Biochemist: The target is an XRE family transcriptional regulator from Methanomicrobiales, possibly just one domain of it: MPRKNKAIVRRLMKKGFDARMSKHIKLVFMYNGCDTGIRTWVSHGTKEISDRLLSRMAEQLNLSRQQFLDLIDCRLDEAGLVAVYKEMHLL

The starting nanobody, numbered sequentially along the chain, is: QVQLQESGGGLVQPGGSLRLSCAASGSLSSIWLIGWYRQPPGKQREWVATIFRNGETAYADSVKGRFAISRDNAKNTVYLQMNDLKPEDTAVYYCNALTPDGESWGQGTQVTVSS

This is the structural model for those sequences.
């Protein structure tokens, strides 16, 4: 699947993230209507996301690189993400 | 897919003003992000402005203080007010929308800033 900035924004928003203004597009994971503080950023540009940025986004979201790839490639759904975060005691 | 139609482009002198419109085929409330991009002659398409679902706005540094993005939900239209125009603002301007169904682009409208 293509990994352009807007595709990643869309995939995260389908899985419980909300987009908010900052210098970039701030994506915040929402749970039970509440801002969890789990967040990452994506630029407004049209380029594909670099490997470095993918790793940085994974770290910001408290995920391994593979877990983040599974999330944006739709192998990990919102319920699965919630389960991961509960195991980490972040929710 | 939402369809987007830009209008309002034209020829304007430096220092002038222009308002671009982007008409959407469906309700703006179903759109997550709406933005303006531009492609200057011989250059790659670049980001200009975004309006977020909650109404907040963000701008590229090159246009801050001169451009304003806004929306009219009743008319399903997003606007880009461009003030104090400069020759470097010359470009084809594109409207972009991100929805749950995907990303959509308009066809573009030409803005030319020349004396």
């Amino acid at each position: 699947m293509p990994r352009k900035n807007k595709a990643i924004v869309r995939r995260l928003m389908k899985k419980g993230f909300d987009a908010r203004m900052s210098k970039h597009i701030k994506l915040v994971f929402m749970y039970n209507g509440c801002d969890t503080g789990i967040r990452t950023w994506v630029s407004h540009g049209t380029k594909e996301i670099s490997d470095r940025l993918l790793s940085r986004m994974a770290e910001q979201l408290n995920l391994s690189r593979q877990q983040f790839l599974d999330l944006i490639d739709c192998r990990l759904d919102e319920a699965g993400l919630v389960a991961v975060y509960k195991e980490m005691h972040l929710l | 897919q939402v369809q987007l139609q830009e209008s309002g482009g034209g020829l304007v002198q430096p220092g002038g003003s222009l308002r671009l419109s982007c008409a959407a085929s469906g309700s703006l409330s179903s759109i997550w992000l709406i933005g303006w991009y531009r492609q200057p002659p011989g250059k790659q398409r670049e980001w200009v402005a975004t309006i977020f679902r909650n109404g907040e706005t963000a701008y590229a540094d090159s246009v801050k203080g001169r451009f304003a993005i806004s929306r009219d939900n009743a008319k399903n239209t997003v606007y880009l007010q461009m003030n104090d125009l400069k020759p470097e603002d010359t470009a084809v301007y594109y409207c972009n929308a991100l929805t749950p169904d995907g990303e959509s682009w308009g066809q573009g409208t030409q803005v030319t800033v020349s004396s």

Structural biologist: Every structure here, and every gain, loss or lack of change, is estimated by computation rather than measured.

Biochemist: What happens on changing the binder's threonine 57 to aspartate, in CDR2?

Structural biologist: The calculation has no real preference, so the starting design remains the template. Thr57 only grazes the target's Met21, and aspartate does the same. The new charge seems to find little to attract or repel there.

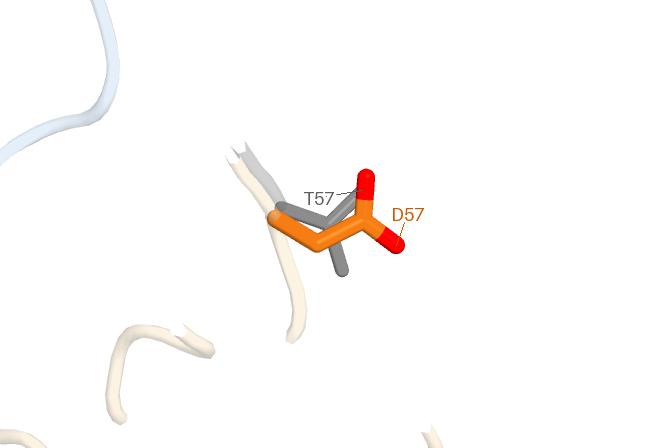
Threonine 57 to aspartate, with no target residue near enough to draw; close-ups show the old side chain gray, the new one orange and target residues blue. Dashes in these pictures mark polar contacts in a single prediction; the description keeps to bonds found in a majority of the models.

Biochemist: And glutamate 103 to leucine, in CDR3?

Structural biologist: That mutant is strongly disfavored. Glu103 lies against Lys6 on a target helix, and with leucine there the binder cannot be placed with confidence. Leucine could still touch the lysine's hydrocarbon stem, but it offers nothing to the positive tip, which may be what matters.

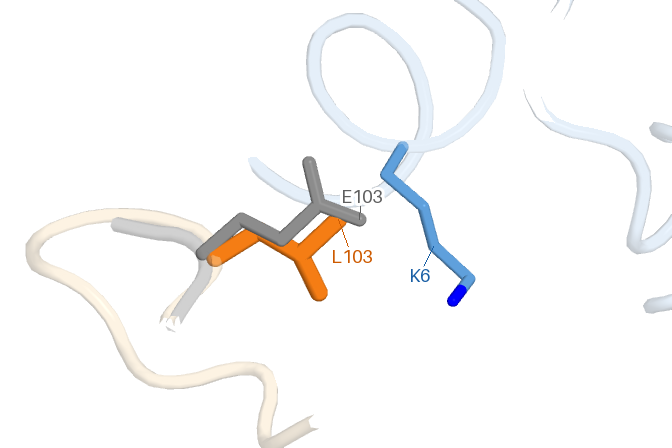
Glutamate 103 to leucine, laid onto the template's pose beside the target's Lys6.

Biochemist: How does alanine 58 to glutamine fare, in CDR2?

Structural biologist: The calculation disfavors it, and alanine stays. Ala58 only brushes the target's Met21, Ser22 and His44. Glutamine packs against Met21 and His44, and hydrogen bonds to His44 and to the backbone of Ser22 and Lys23. Those contacts look like gains and don't explain the result, a reminder that a busier interface need not rank higher.

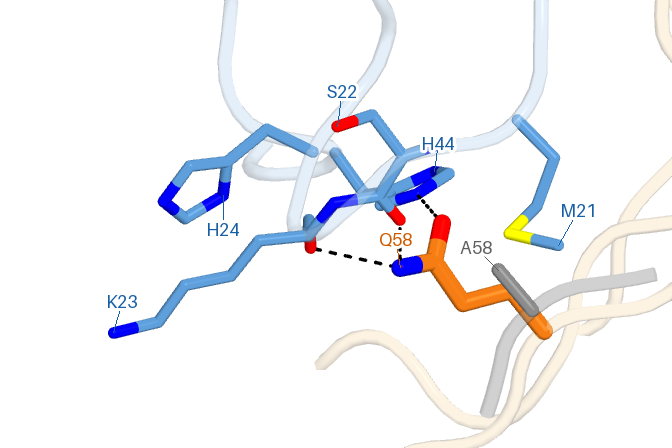
Alanine 58 to glutamine, with the target's Met21, Ser22, Lys23, His24 and His44.

Biochemist: Back in CDR3, what about glutamate 103 to alanine?

Structural biologist: It is heavily disfavored too, and gives no reliable model of the complex. Alanine removes both the charge and most of the side chain that rested on the target's Lys6. Since a small and a large hydrophobic residue both fare badly, leucine's branched shape is unlikely to be the whole problem.

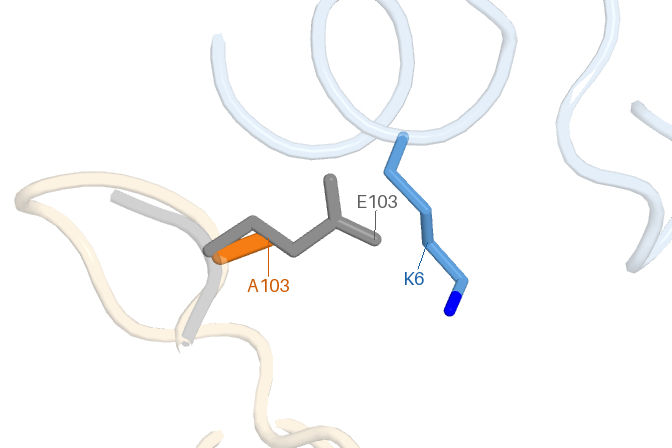
Glutamate 103 to alanine, superimposed on the template's pose near the target's Lys6.

Biochemist: What does threonine 50 to lysine do, in CDR2?

Structural biologist: The calculation disfavors it by a wide margin. Thr50 both packs against and hydrogen bonds to His44, in a target loop, whereas the lysine mutant has no dependable binding position. A long, charged side chain probably fits poorly where a short hydroxyl-bearing one sits snugly.

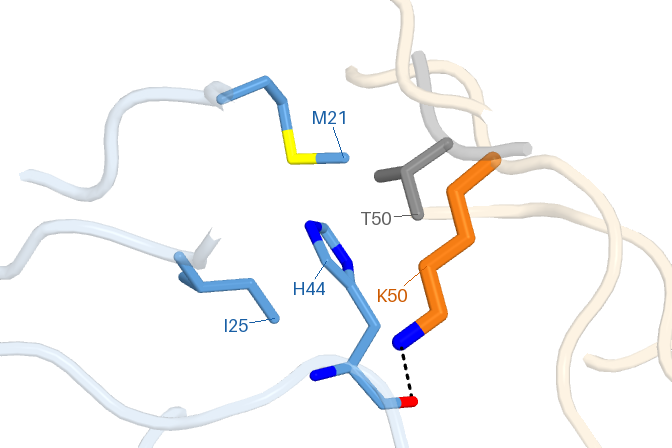
Threonine 50 to lysine, with the target's Met21, Ile25 and His44.

Biochemist: And asparagine 96 to arginine, in CDR3?

Structural biologist: Strongly disfavored, so the template keeps asparagine. Asn96 hydrogen bonds to the target's Lys6, and after the swap the docking becomes uncertain. An amide oxygen can accept a hydrogen bond from lysine. Arginine is a donor, and would presumably bring bulk and a repelling charge to that spot.

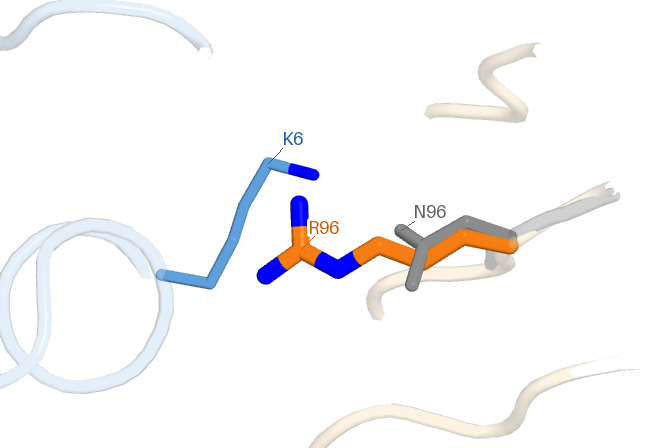
Asparagine 96 to arginine, laid onto the template's pose next to the target's Lys6.

Biochemist: What comes of reversing a charge in CDR2, glutamate 56 to arginine?

Structural biologist: This swap is sharply disfavored by the calculation. Glu56 rests on Met21, in a target strand, and with arginine no trustworthy arrangement emerges. That packing alone doesn't explain so large an effect. The target is rich in basic residues, including Arg20 and Lys23 along this stretch, so the added positive charge may be unwelcome.

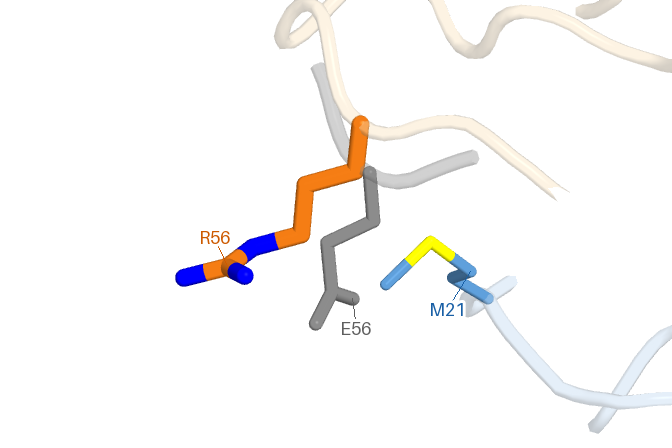
Glutamate 56 to arginine, beside the target's Met21.

Biochemist: How about leucine 98 to proline, in CDR3?

Structural biologist: The calculation comes down heavily against it. Leu98 lies across Lys6, Val9 and Arg10 of the target helix, where the valine and the stems of the basic residues offer a greasy surface. The proline mutant has no convincing fit. Proline has less reach and restricts the backbone, so it could both lose that packing and distort the loop.

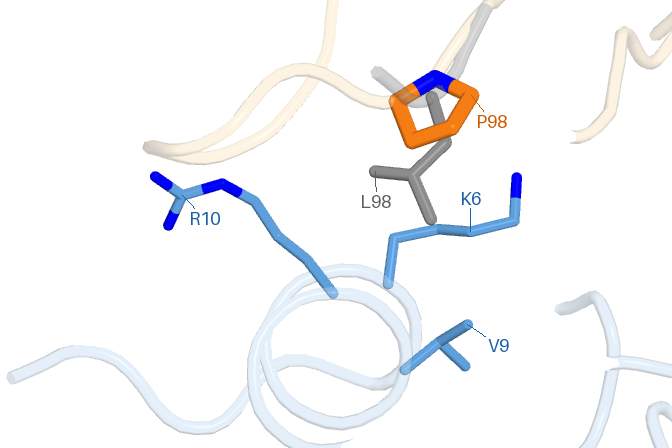
Leucine 98 to proline, placed on the template's pose with the target's Lys6, Val9 and Arg10.

Biochemist: In the same loop, what about aspartate 101 to asparagine?

Structural biologist: It is neither favored nor disfavored, and the template is unchanged. Both residues make only glancing contact with the target's Arg10. Asparagine keeps the shape and drops the charge, so this acid appears to contribute little despite having an arginine nearby.

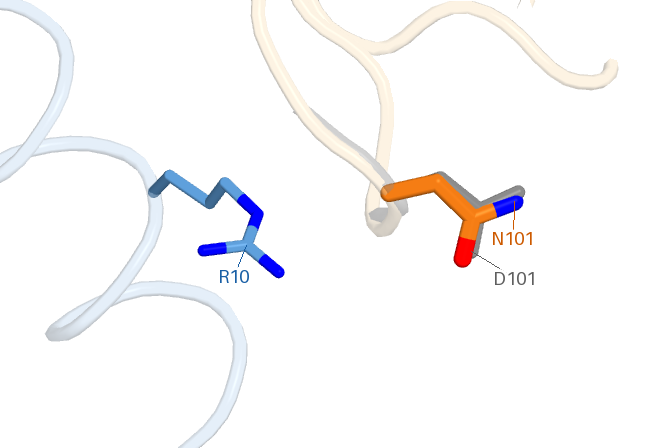
Aspartate 101 to asparagine, near the target's Arg10.

Biochemist: And leucine 98 to tyrosine?

Structural biologist: That one is strongly disfavored. Leucine's packing on the target's Lys6, Val9 and Arg10 gives way to a complex that cannot be modelled confidently. A broad, rigid ring may be too much for this space. Together with proline, it suggests that the site is particular about shape.

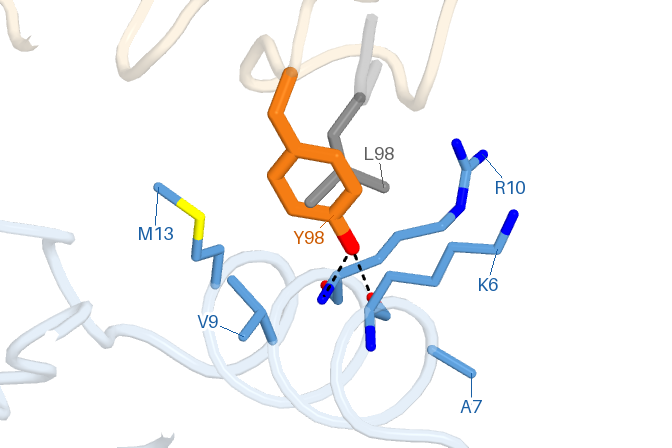
Leucine 98 to tyrosine, with the target's Lys6, Ala7, Val9, Arg10 and Met13.

Biochemist: What happens with threonine 57 to leucine?

Structural biologist: The calculation favors it, and this mutant becomes the template. Leu57 still only skims the target's Met21, so its own contacts don't account for the gain. Elsewhere, the binder's Glu56 acquires a hydrogen bond to the Met21 backbone, while the binder's Arg53 loses its salt bridge with the target's Asp18. Leucine may subtly change how CDR2 sits along the strand, in a way aspartate does not.

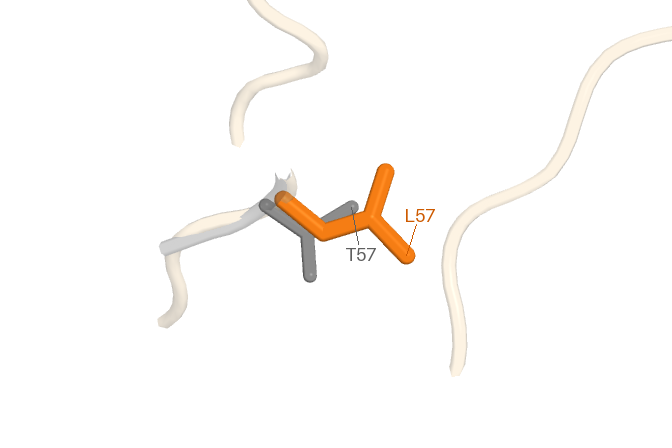
Threonine 57 to leucine, with no target residue close enough to be drawn.

Biochemist: With Leu57 in place, what does arginine 53 to lysine do, also in CDR2?

Structural biologist: The calculation is indifferent, so arginine stays. In this template Arg53 has only a fleeting touch on the target's Met13 and Asp18, and lysine makes no consistent contact. With the salt bridge already gone, there is apparently little left to lose.

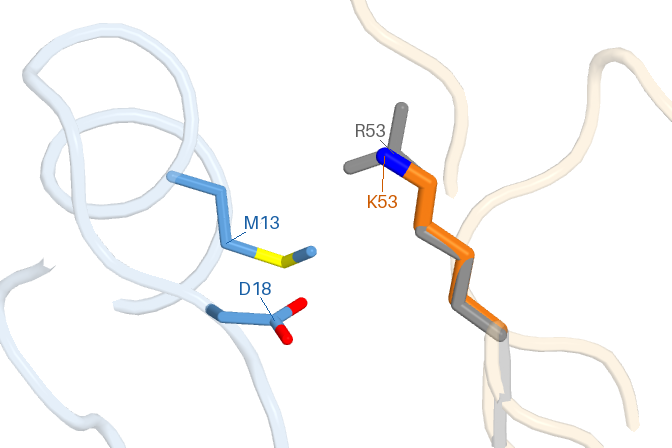
Arginine 53 to lysine, with the target's Met13 and Asp18.

Biochemist: What about leucine 98 to arginine?

Structural biologist: It is disfavored, and severely. Where leucine covers the target's Lys6, Val9 and Arg10, arginine leaves the binder without a well-defined placement. A positive charge between two basic residues is a plausible liability. But uncharged proline and tyrosine also fare badly, so the common cause is more likely the loss of leucine's compact hydrophobic fit.

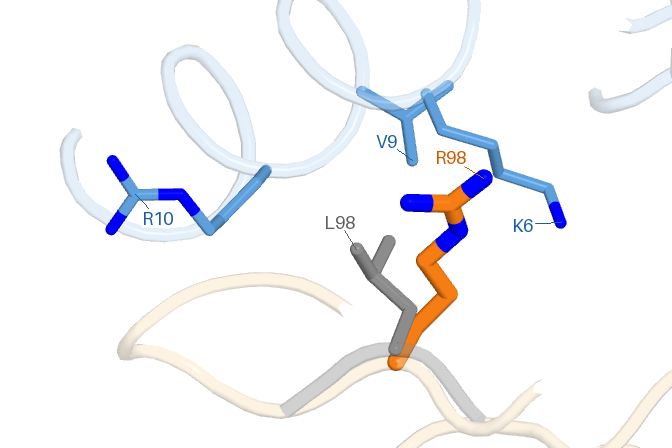
Leucine 98 to arginine, overlaid on the template's pose with the target's Lys6, Val9 and Arg10.

Biochemist: And glutamate 103 to tyrosine?

Structural biologist: The calculation strongly disfavors that mutant. In the current template Glu103 forms a salt bridge with the target's Lys6 as well as packing against it, while tyrosine yields no credible docked structure. Leucine, alanine and tyrosine differ widely in size but all lack the carboxylate, which points to the negative charge as the important feature.

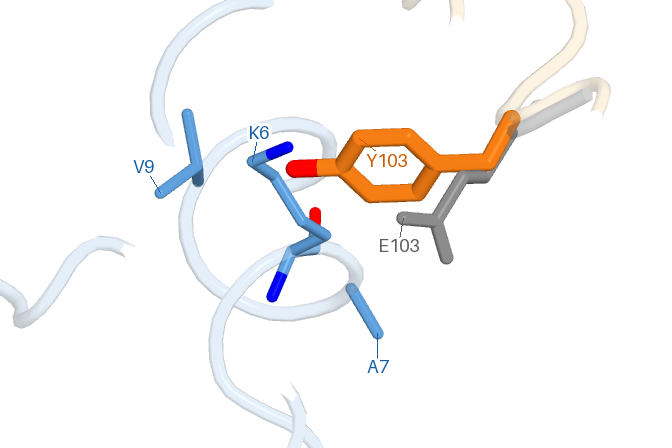
Glutamate 103 to tyrosine, laid onto the template's pose with the target's Lys6, Ala7 and Val9.

Biochemist: How does phenylalanine 52 to leucine come out, in CDR2?

Structural biologist: It is favored by the calculation, so the template now carries Leu52 along with Leu57. Phe52 packs against the target's Ala19, Arg20, Met21, Ile25 and His44. Leucine keeps Ala19, Arg20 and Met21 but lets go of Ile25 and His44. Meanwhile the binder's Leu33 picks up Ile25, and its Thr50 and Ala58 settle against Met21. The smaller side chain seems to let its neighbors close in on the target strands.

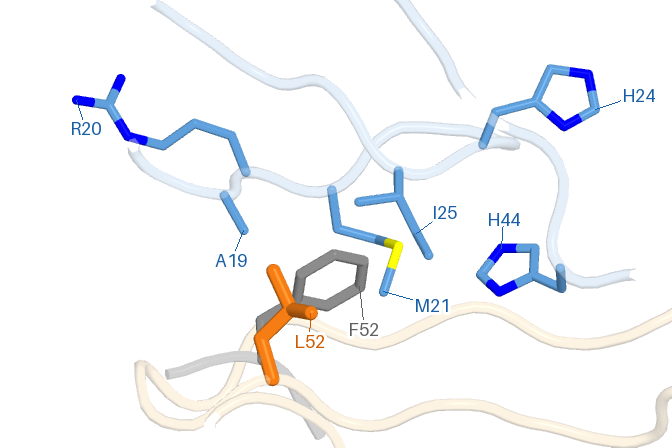
Phenylalanine 52 to leucine, with the target's Ala19, Arg20, Met21, His24, Ile25 and His44.

Biochemist: What follows from leucine 33 to aspartate, in CDR1?

Structural biologist: That swap is heavily disfavored, and leucine is retained. Leu33 spans Val9 on the target helix and Ile25 on a strand, and with aspartate the binder's position becomes unreliable. Burying a carboxylate against hydrocarbon side chains is usually costly, because it sheds water and gains no polar partner. Even on a basic target, an acid needs the right surroundings.

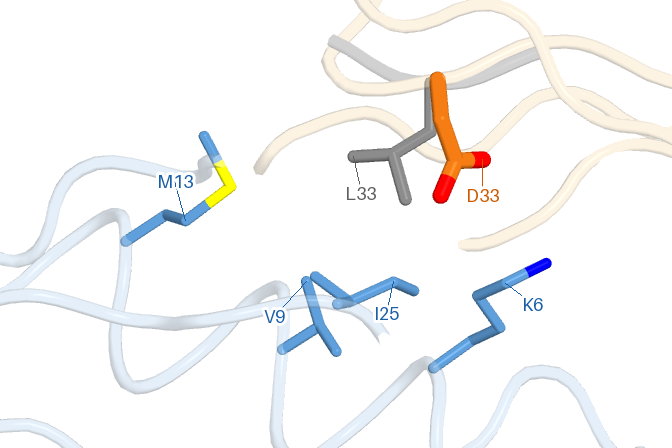
Leucine 33 to aspartate, set on the template's pose with the target's Lys6, Val9, Met13 and Ile25.

Biochemist: And aspartate 101 to asparagine, on this template?

Structural biologist: Once again the calculation leans neither way, and aspartate stays. Either side chain just brushes the target's Arg10. The swaps in CDR2 don't appear to have made this charge any more important.

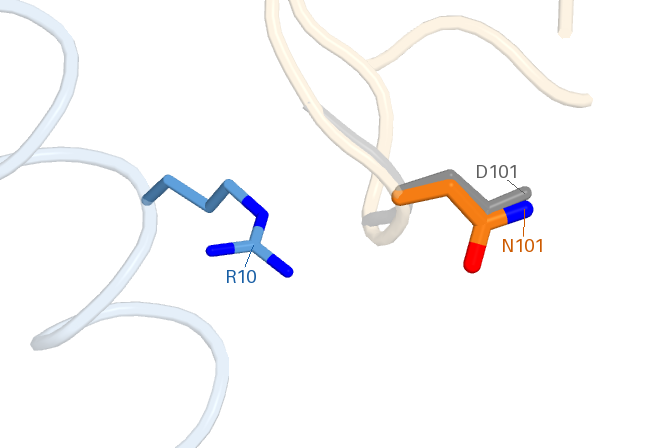
Aspartate 101 to asparagine in the template carrying Leu52 and Leu57, beside the target's Arg10.

Biochemist: What about tryptophan 32 to arginine, in CDR1?

Structural biologist: It is strongly disfavored by the calculation. Trp32 lies over Arg10, Met13 and Lys14 on the target helix, whereas arginine holds on to Met13 alone. The backbone of the binder's Pro100 gains a hydrogen bond to Lys14, but that evidently doesn't compensate. A broad aromatic ring suits methionine and the long stems of basic residues, while arginine probably covers them poorly and repels their tips.

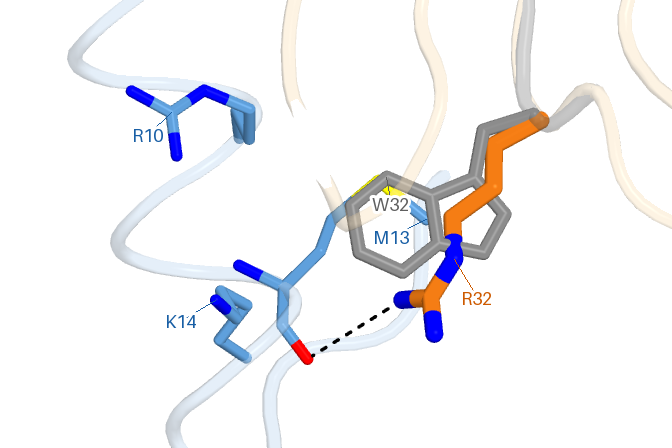
Tryptophan 32 to arginine, with the target's Arg10, Met13 and Lys14.

Biochemist: Which design comes out best overall?

Structural biologist: The one with threonine 57 to leucine and phenylalanine 52 to leucine. The calculation favors it by a large margin over the start, and its interface is predicted with confidence. Its sequence is: QVQLQESGGGLVQPGGSLRLSCAASGSLSSIWLIGWYRQPPGKQREWVATILRNGELAYADSVKGRFAISRDNAKNTVYLQMNDLKPEDTAVYYCNALTPDGESWGQGTQVTVSS

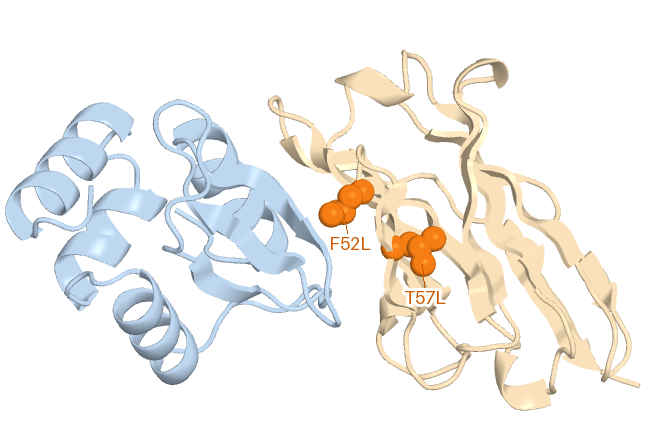
The whole final complex, with the target pale blue, the binder pale orange and the side chains that differ from the start as orange spheres.

Biochemist: So what does this target want from a binder?

Structural biologist: Along the target helix, the predictions favor hydrophobic cover of the right shape. The binder's Trp32 lies on Arg10, Met13 and Lys14, its Leu98 on Lys6, Val9 and Arg10, and its Leu33 links Val9 to Ile25. The target's Lys6 also calls for polar partners, with a hydrogen bond acceptor at binder position 96 and an acid at 103.

Around the target's Met21 and His44, they favor modest side chains on the binder: threonine at 50, leucine over phenylalanine at 52 and alanine over glutamine at 58. Glu56 reaches the Met21 backbone, and leucine at 57 seems to help indirectly.

The binder's framework takes part too, though no swap probes it. Tyr37 hydrogen bonds to the target's Lys6 and His44 backbone, Trp47 packs on His44, and Tyr37 and Trp105 rest on Thr46. The binder's Gln44 hydrogen bonds to Lys47, and its Asp61 pairs with Lys23, although its Lys64 puts a like charge nearby.

The predictions argue against new positive charges at binder positions 32, 50, 56, 96 and 98, an acid at 33, loss of the acid at 103, and proline or a bulky ring at 98. Conservative swaps at the peripheral positions 53 and 101 make little predicted difference.